User: The target is mL53, a protein of the large mitochondrial ribosomal subunit, from sordariomyceta fungi. What site does this 89-residue minibinder cover?

Target: MGRARDSAKMITRYLTEISTAFNPFSPRAKTARLFLSFLPGNARATMKINTKILPRTSREKSFVQVKFKDGKEMKLDSEQLGIKGVMEELDRHSRILARQEELTGQLRWERV

Starting binder: MEEERRRRIKALKFLISQFPNMKDEESFKVLREYLLEMAKEDPALKKVVEKMLKVLKKNPKFDKEKKEKMAKEFYKELEKALAKEQEEQ

Predicted starting complex, target first:
Amino acid sequence: MGRARDSAKMITRYLTEISTAFNPFSPRAKTARLFLSFLPGNARATMKINTKILPRTSREKSFVQVKFKDGKEMKLDSEQLGIKGVMEELDRHSRILARQEELTGQLRWERV
Amino acid sequence: MEEERRRRIKALKFLISQFPNMKDEESFKVLREYLLEMAKEDPALKKVVEKMLKVLKKNPKFDKEKKEKMAKEFYKELEKALAKEQEEQ
């Protein structure tokens, strides 16, 4: 079965920093919580993770913000996108970086 | 009522798991407020939550490794308290 690529849930290899904000008691924060739960167990060794907990009374929308190894930053409205939308946006850029790595044999941004 | 308690416990477990990733004072304030509310509303968890509050007050600027150790200890203490309560029912 050709499922190795399909069973990969989210590409995290090219992330250097993750910042999330959410109210843990709000159903609208489900995507941000799921995103954090999908990170590999060793994510804190490979990237900076910042979690902001919003008070119950806050009207601020939850978000997922990431920084990639090439310096690109994205801030995503996780309430509007849903978990699939967040993963698709992140994986789209990660695939670009993966192609660059494959073509050059190393990550350009990791030199000196 | 019982469903609401389950949601609070699930949220608390999640907050404990994210403690090493919290770096701003506002998030610590929100966590402390939630812990105070839970200690007031849930007698079975009061001792565990008060231990957590005492440690957070004493050492508010833990480095990352110490936060990870504390989170694991808090999670274990919470699981013990829940298991003990279930056995007493």

Advisor: The modelled site includes a target strand from Ile49 to Ile53 and the following loop through Arg56. Alongside lie Phe22 to Phe25 and the helical residues Arg33, Leu36 and Arg44. All structures and binding changes here are computed predictions, not measurements. Each mutant is compared with the parent, the best binder so far.

User: What does p.Met22Phe/p.Lys64Asp/p.Glu68Trp do?

Advisor: It ranks about level with the parent, which stays. In the binder's loop, Phe22 adds packing against target Thr51. In helix 4, the hydrogen bond and salt bridge to target Arg44 disappear, though Trp68 still rests against it. Gains and losses may cancel.

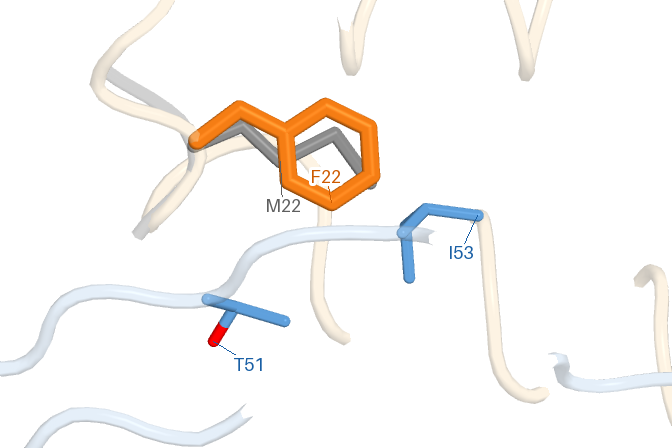
p.Met22Phe beside target Thr51 and Ile53, with the old side chain gray, the new one orange and target residues blue. Dashes in these pictures mark polar contacts in a single prediction; only those that persist from model to model count as bonds in the text.

User: And p.Asn21Gln/p.Tyr34Val?

Advisor: Predicted affinity is far lower. In the parent, Asn21 of helix 1 makes a backbone-to-backbone hydrogen bond with target Thr51, and Tyr34 of helix 2 meets target Phe25. The mutant cannot be placed reliably, and neither mutation can be singled out.

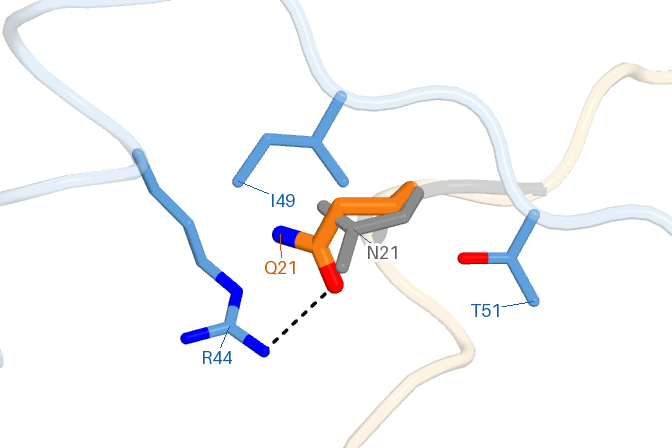
p.Asn21Gln near target Arg44, Ile49 and Thr51.

User: How does p.Glu37Asp fare?

Advisor: It is predicted to be tolerated, without gain. The shorter acid on helix 2 keeps the salt bridge to target Arg56, suggesting some latitude in length.

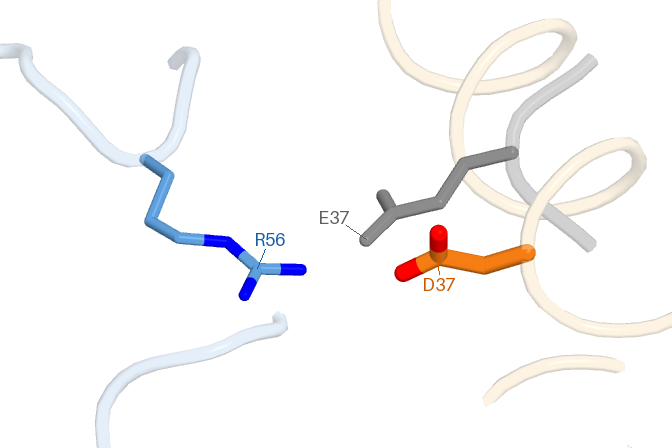
p.Glu37Asp with target Arg56.

User: What about p.Phe14Trp/p.Glu26Gln?

Advisor: This pair is predicted to be severely damaging. The parent's Phe14, on helix 1, lies against target Phe22, Arg33 and Leu36, whereas its Glu26 only grazes the target. Tryptophan may be too bulky, but there is no dependable mutant complex to support that.

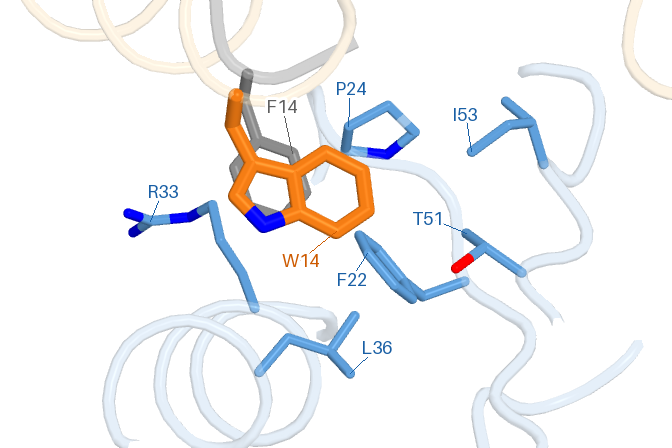
p.Phe14Trp among target residues including Phe22, Arg33 and Leu36.

User: And p.Phe14Gln/p.Tyr34Arg/p.Glu37Lys?

Advisor: The mutant ranks lower. Binder Gln14 loses target Leu36, while Arg34 and Lys37 put positive charge near target Arg56, where a salt bridge is lost. Repulsion plausibly contributes.

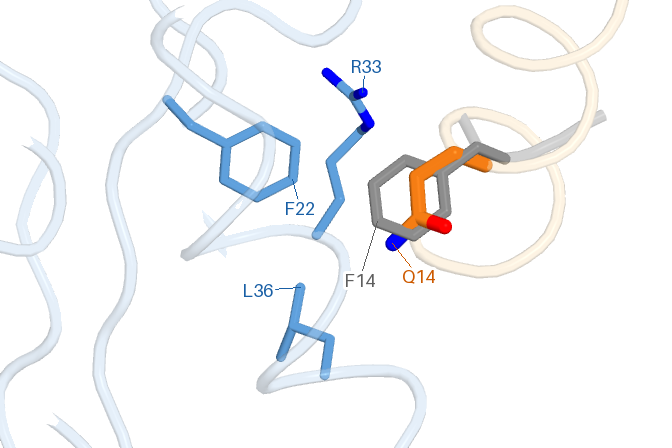
p.Phe14Gln with target Phe22, Arg33 and Leu36.

User: What happens with p.Met22Ile/p.Lys66Glu?

Advisor: It is predicted to stabilize the complex and becomes the parent. The branched Ile22 touches target Thr51 as well as Ile53, while position 66 in helix 4 has no lasting contact before or after. Loop packing may explain the gain, although the mutations are not separated.

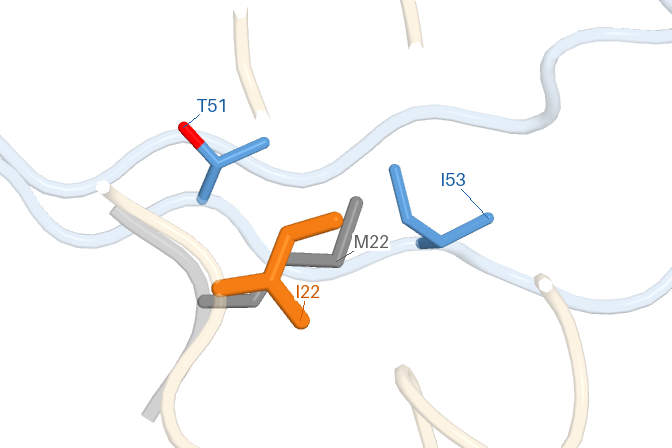
p.Met22Ile beside target Thr51 and Ile53.

User: How about p.Asn21Gln/p.Ser27Thr?

Advisor: It ranks far lower, with no trustworthy binding arrangement. Both original residues hydrogen-bond to the target strand's backbone, Asn21 at Thr51 and Ser27, from helix 2, at Ile53. Larger side chains might disturb that close fit.

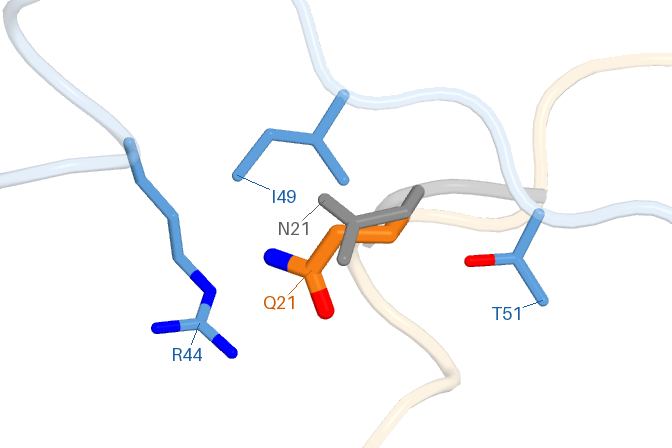
p.Asn21Gln with target Arg44, Ile49 and Thr51.

User: And p.Ala11Val/p.Glu37Asp?

Advisor: Predicted affinity is essentially unchanged, so the parent stays. Val11 on helix 1 gains packing against target Pro24 and Phe25, and Asp37 still pairs with target Arg56. The added contact brings no evident benefit.

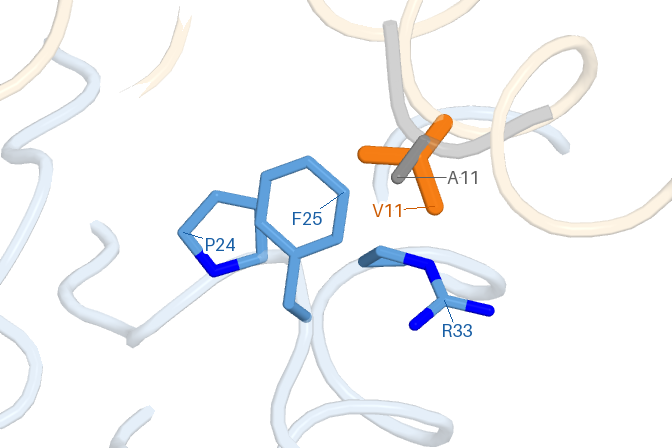
p.Ala11Val near target Pro24, Phe25 and Arg33.

User: What does p.Ser27Asp do alone?

Advisor: It is predicted to destabilize the complex greatly. Asp27 keeps the hydrogen bond to target Ile53's backbone but leans on Lys52 instead of Ile53. A larger, charged group probably sits poorly so near the strand, where it must shed water.

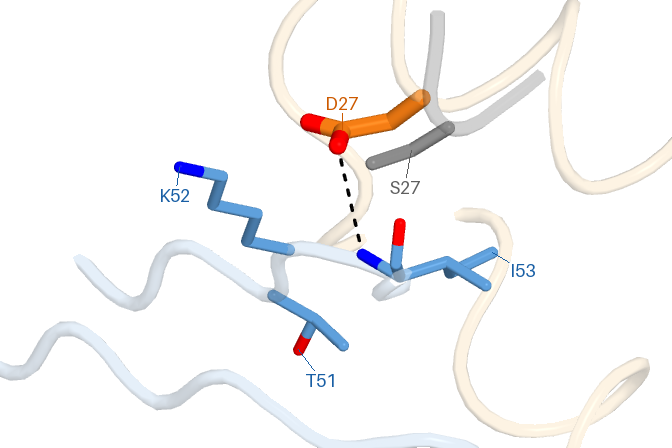
p.Ser27Asp beside target Thr51, Lys52 and Ile53.

User: And p.Lys10Arg/p.Val30Thr/p.Lys64Ala?

Advisor: This mutant ranks higher and is the new parent. Thr30 in helix 2 keeps valine's contacts with target Ile53 and Pro55, and binder Ala11 gains target Pro24. Yet Arg10 in helix 1 approaches the like-charged target Arg33, and Ala64 gives up a hydrogen bond to target Arg44. The contacts do not readily explain the gain.

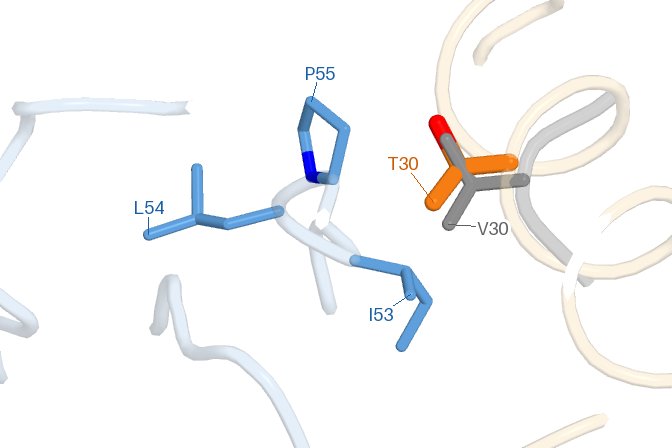
p.Val30Thr with target Ile53, Leu54 and Pro55.

User: What about p.Phe14Asp/p.Asn21Gln/p.Thr30Asp?

Advisor: Predicted affinity is much lower, and the binder's placement is uncertain. Acids replace residues facing largely hydrophobic target surface, which is probably costly. Every mutant carrying Gln21 fares very poorly, but it never appears alone.

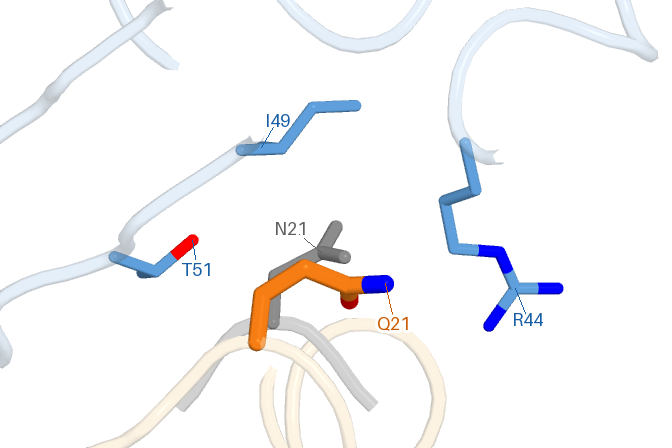
p.Asn21Gln beside target Arg44, Ile49 and Thr51.

User: How does p.Phe14Thr fare?

Advisor: It is predicted to be advantageous and is carried forward. Thr14 keeps target Phe22 and Arg33 but loses Leu36. Binder Arg10 now rests against target Arg33 and Tyr34 against target Pro24, while Leu15 loses target Phe25 and Ile22 loses target Thr51. A small, uncharged residue may let the helices settle differently.

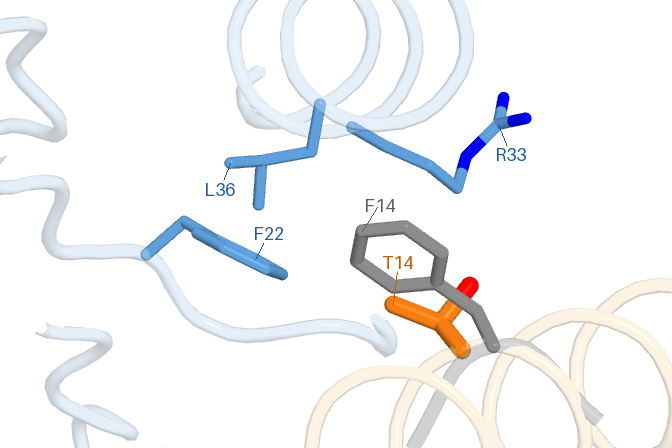
p.Phe14Thr with target Phe22, Arg33 and Leu36.

User: And p.Tyr34Phe/p.Glu37Ala?

Advisor: It ranks about the same, and the parent stays. Without the hydroxyl, Phe34 loses hydrogen bonds to target Asn23 and the Leu54 and Arg56 backbone, and packs only against Pro24 and Phe25. Ala37 loses the salt bridge. New contacts, including binder Leu15 with target Phe22, may compensate.

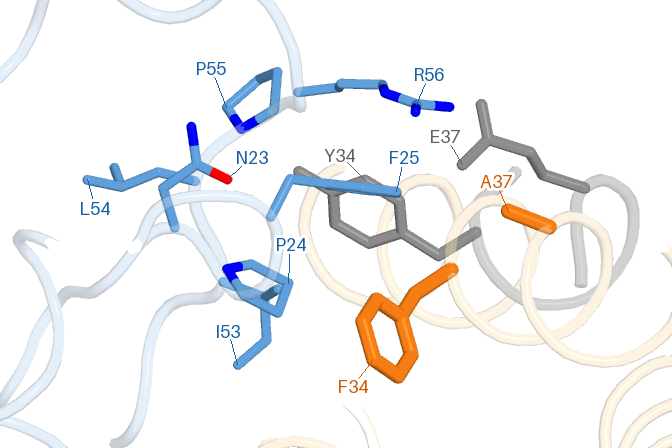
p.Tyr34Phe/p.Glu37Ala with target Asn23 to Phe25 and Ile53 to Arg56.

User: What does p.Ala71Ser do?

Advisor: It is predicted to be neutral and is not kept. Neither side chain at this helix 4 position steadily engages the target.

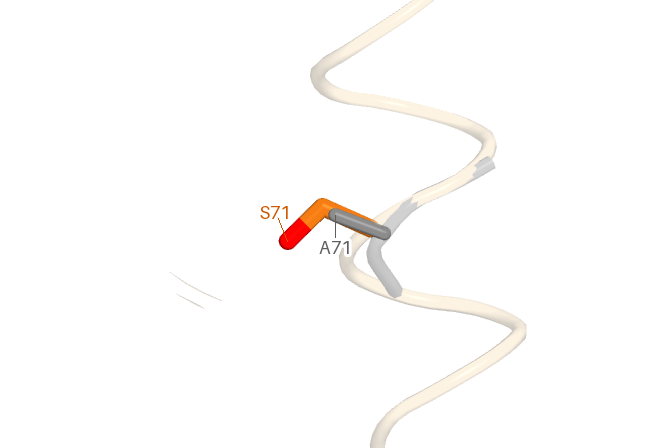
p.Ala71Ser, with no target residue close enough to show.

User: And p.Lys72Glu/p.Glu77Ala?

Advisor: Predicted affinity barely moves, leaving the parent in place. Both mutations alter charge on helix 4 at positions without persistent target contact.

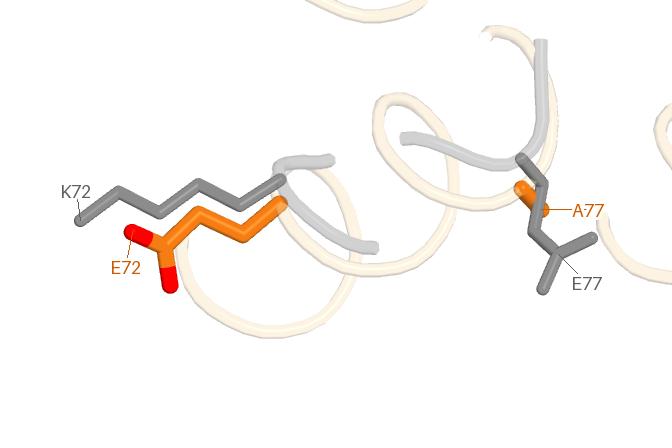
p.Lys72Glu/p.Glu77Ala, with no target residue nearby.

User: How about p.Glu87Ala?

Advisor: It is predicted to be tolerated but is not adopted. This position near the end of helix 4 stays outside the interface.

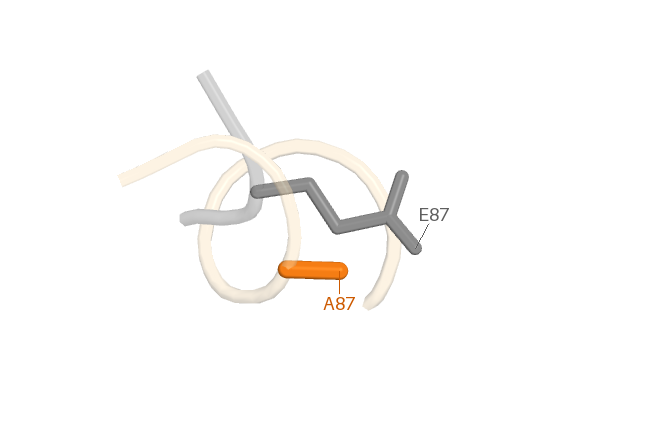
p.Glu87Ala, with no target residue in range.

User: What happens with p.Asn21Tyr/p.Ile22His/p.Met38Leu?

Advisor: The mutant ranks far lower. Tyr21 loses the backbone pairing with target Thr51, and binder Gln18 and Lys23 lose their hydrogen bonds to the same strand. His22 forms new ones to Thr51, while Leu38 in helix 2 touches target Phe25 as methionine does. Disruption of the original network is a likely cause.

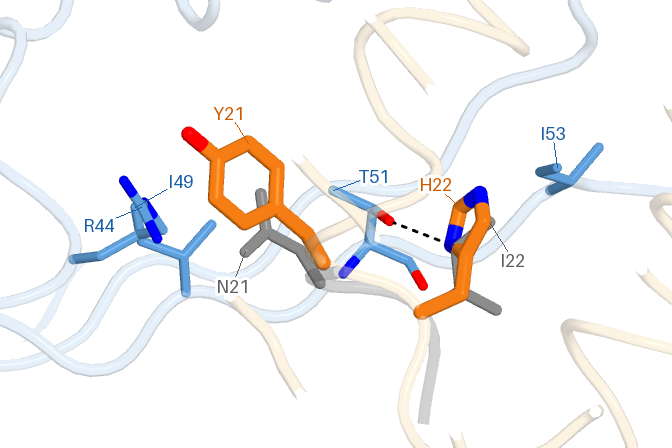
p.Asn21Tyr/p.Ile22His with target Arg44, Ile49, Thr51 and Ile53.

User: And p.Lys29Arg?

Advisor: It ranks alongside the parent, which is retained. This helix 2 position stays positive and makes no sustained target contact.

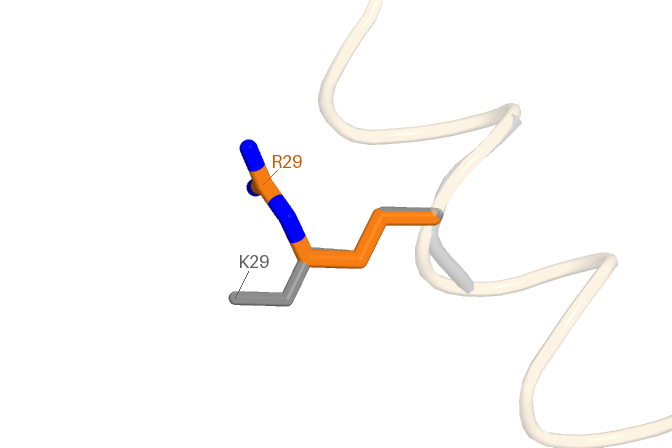
p.Lys29Arg, with no target residue near enough to draw.

User: Which design is best overall?

Advisor: The one carrying p.Lys10Arg/p.Phe14Thr/p.Met22Ile/p.Val30Thr/p.Lys64Ala/p.Lys66Glu. It ranks far higher than the start, and its interface is predicted with confidence.

Final binder: MEEERRRRIRALKTLISQFPNIKDEESFKTLREYLLEMAKEDPALKKVVEKMLKVLKKNPKFDAEEKEKMAKEFYKELEKALAKEQEEQ

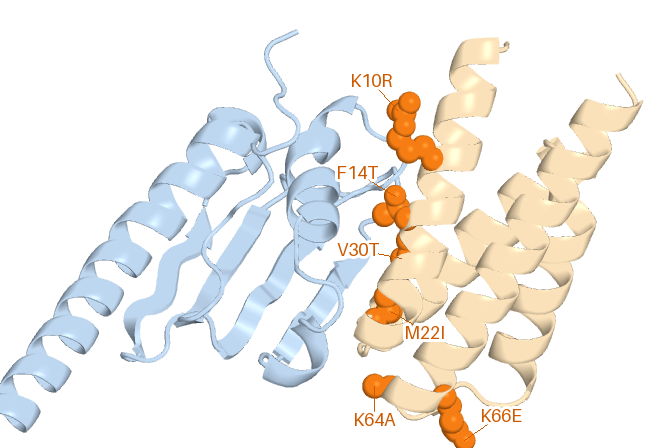
The final complex, with the target pale blue, the binder pale orange and side chains that differ from the start as orange spheres.

User: What does this target want from a binder?

Advisor: The predictions favor a close, hydrogen-bonded fit along the target's Ile49 to Ile53 strand, supplied by binder Gln18, Asn21, Lys23 and a small Ser27. Binder Leu15, Ile22 and Thr30 pack around target Ile53, while Ala11, an aromatic residue at 34 and Met38 cover target Phe25. At binder position 14, compact threonine is favored over phenylalanine, the only gain traced to a single mutation. Binder Glu37 and Glu68 pair with target Arg56 and Arg44, though mutants lacking either bridge can hold their rank.

The predictions argue most directly against aspartate at 27. Less certainly, since these come in combinations, they disfavor larger residues at 21, tryptophan at 14, acids at 14 and 30, and positive charges facing target Arg56.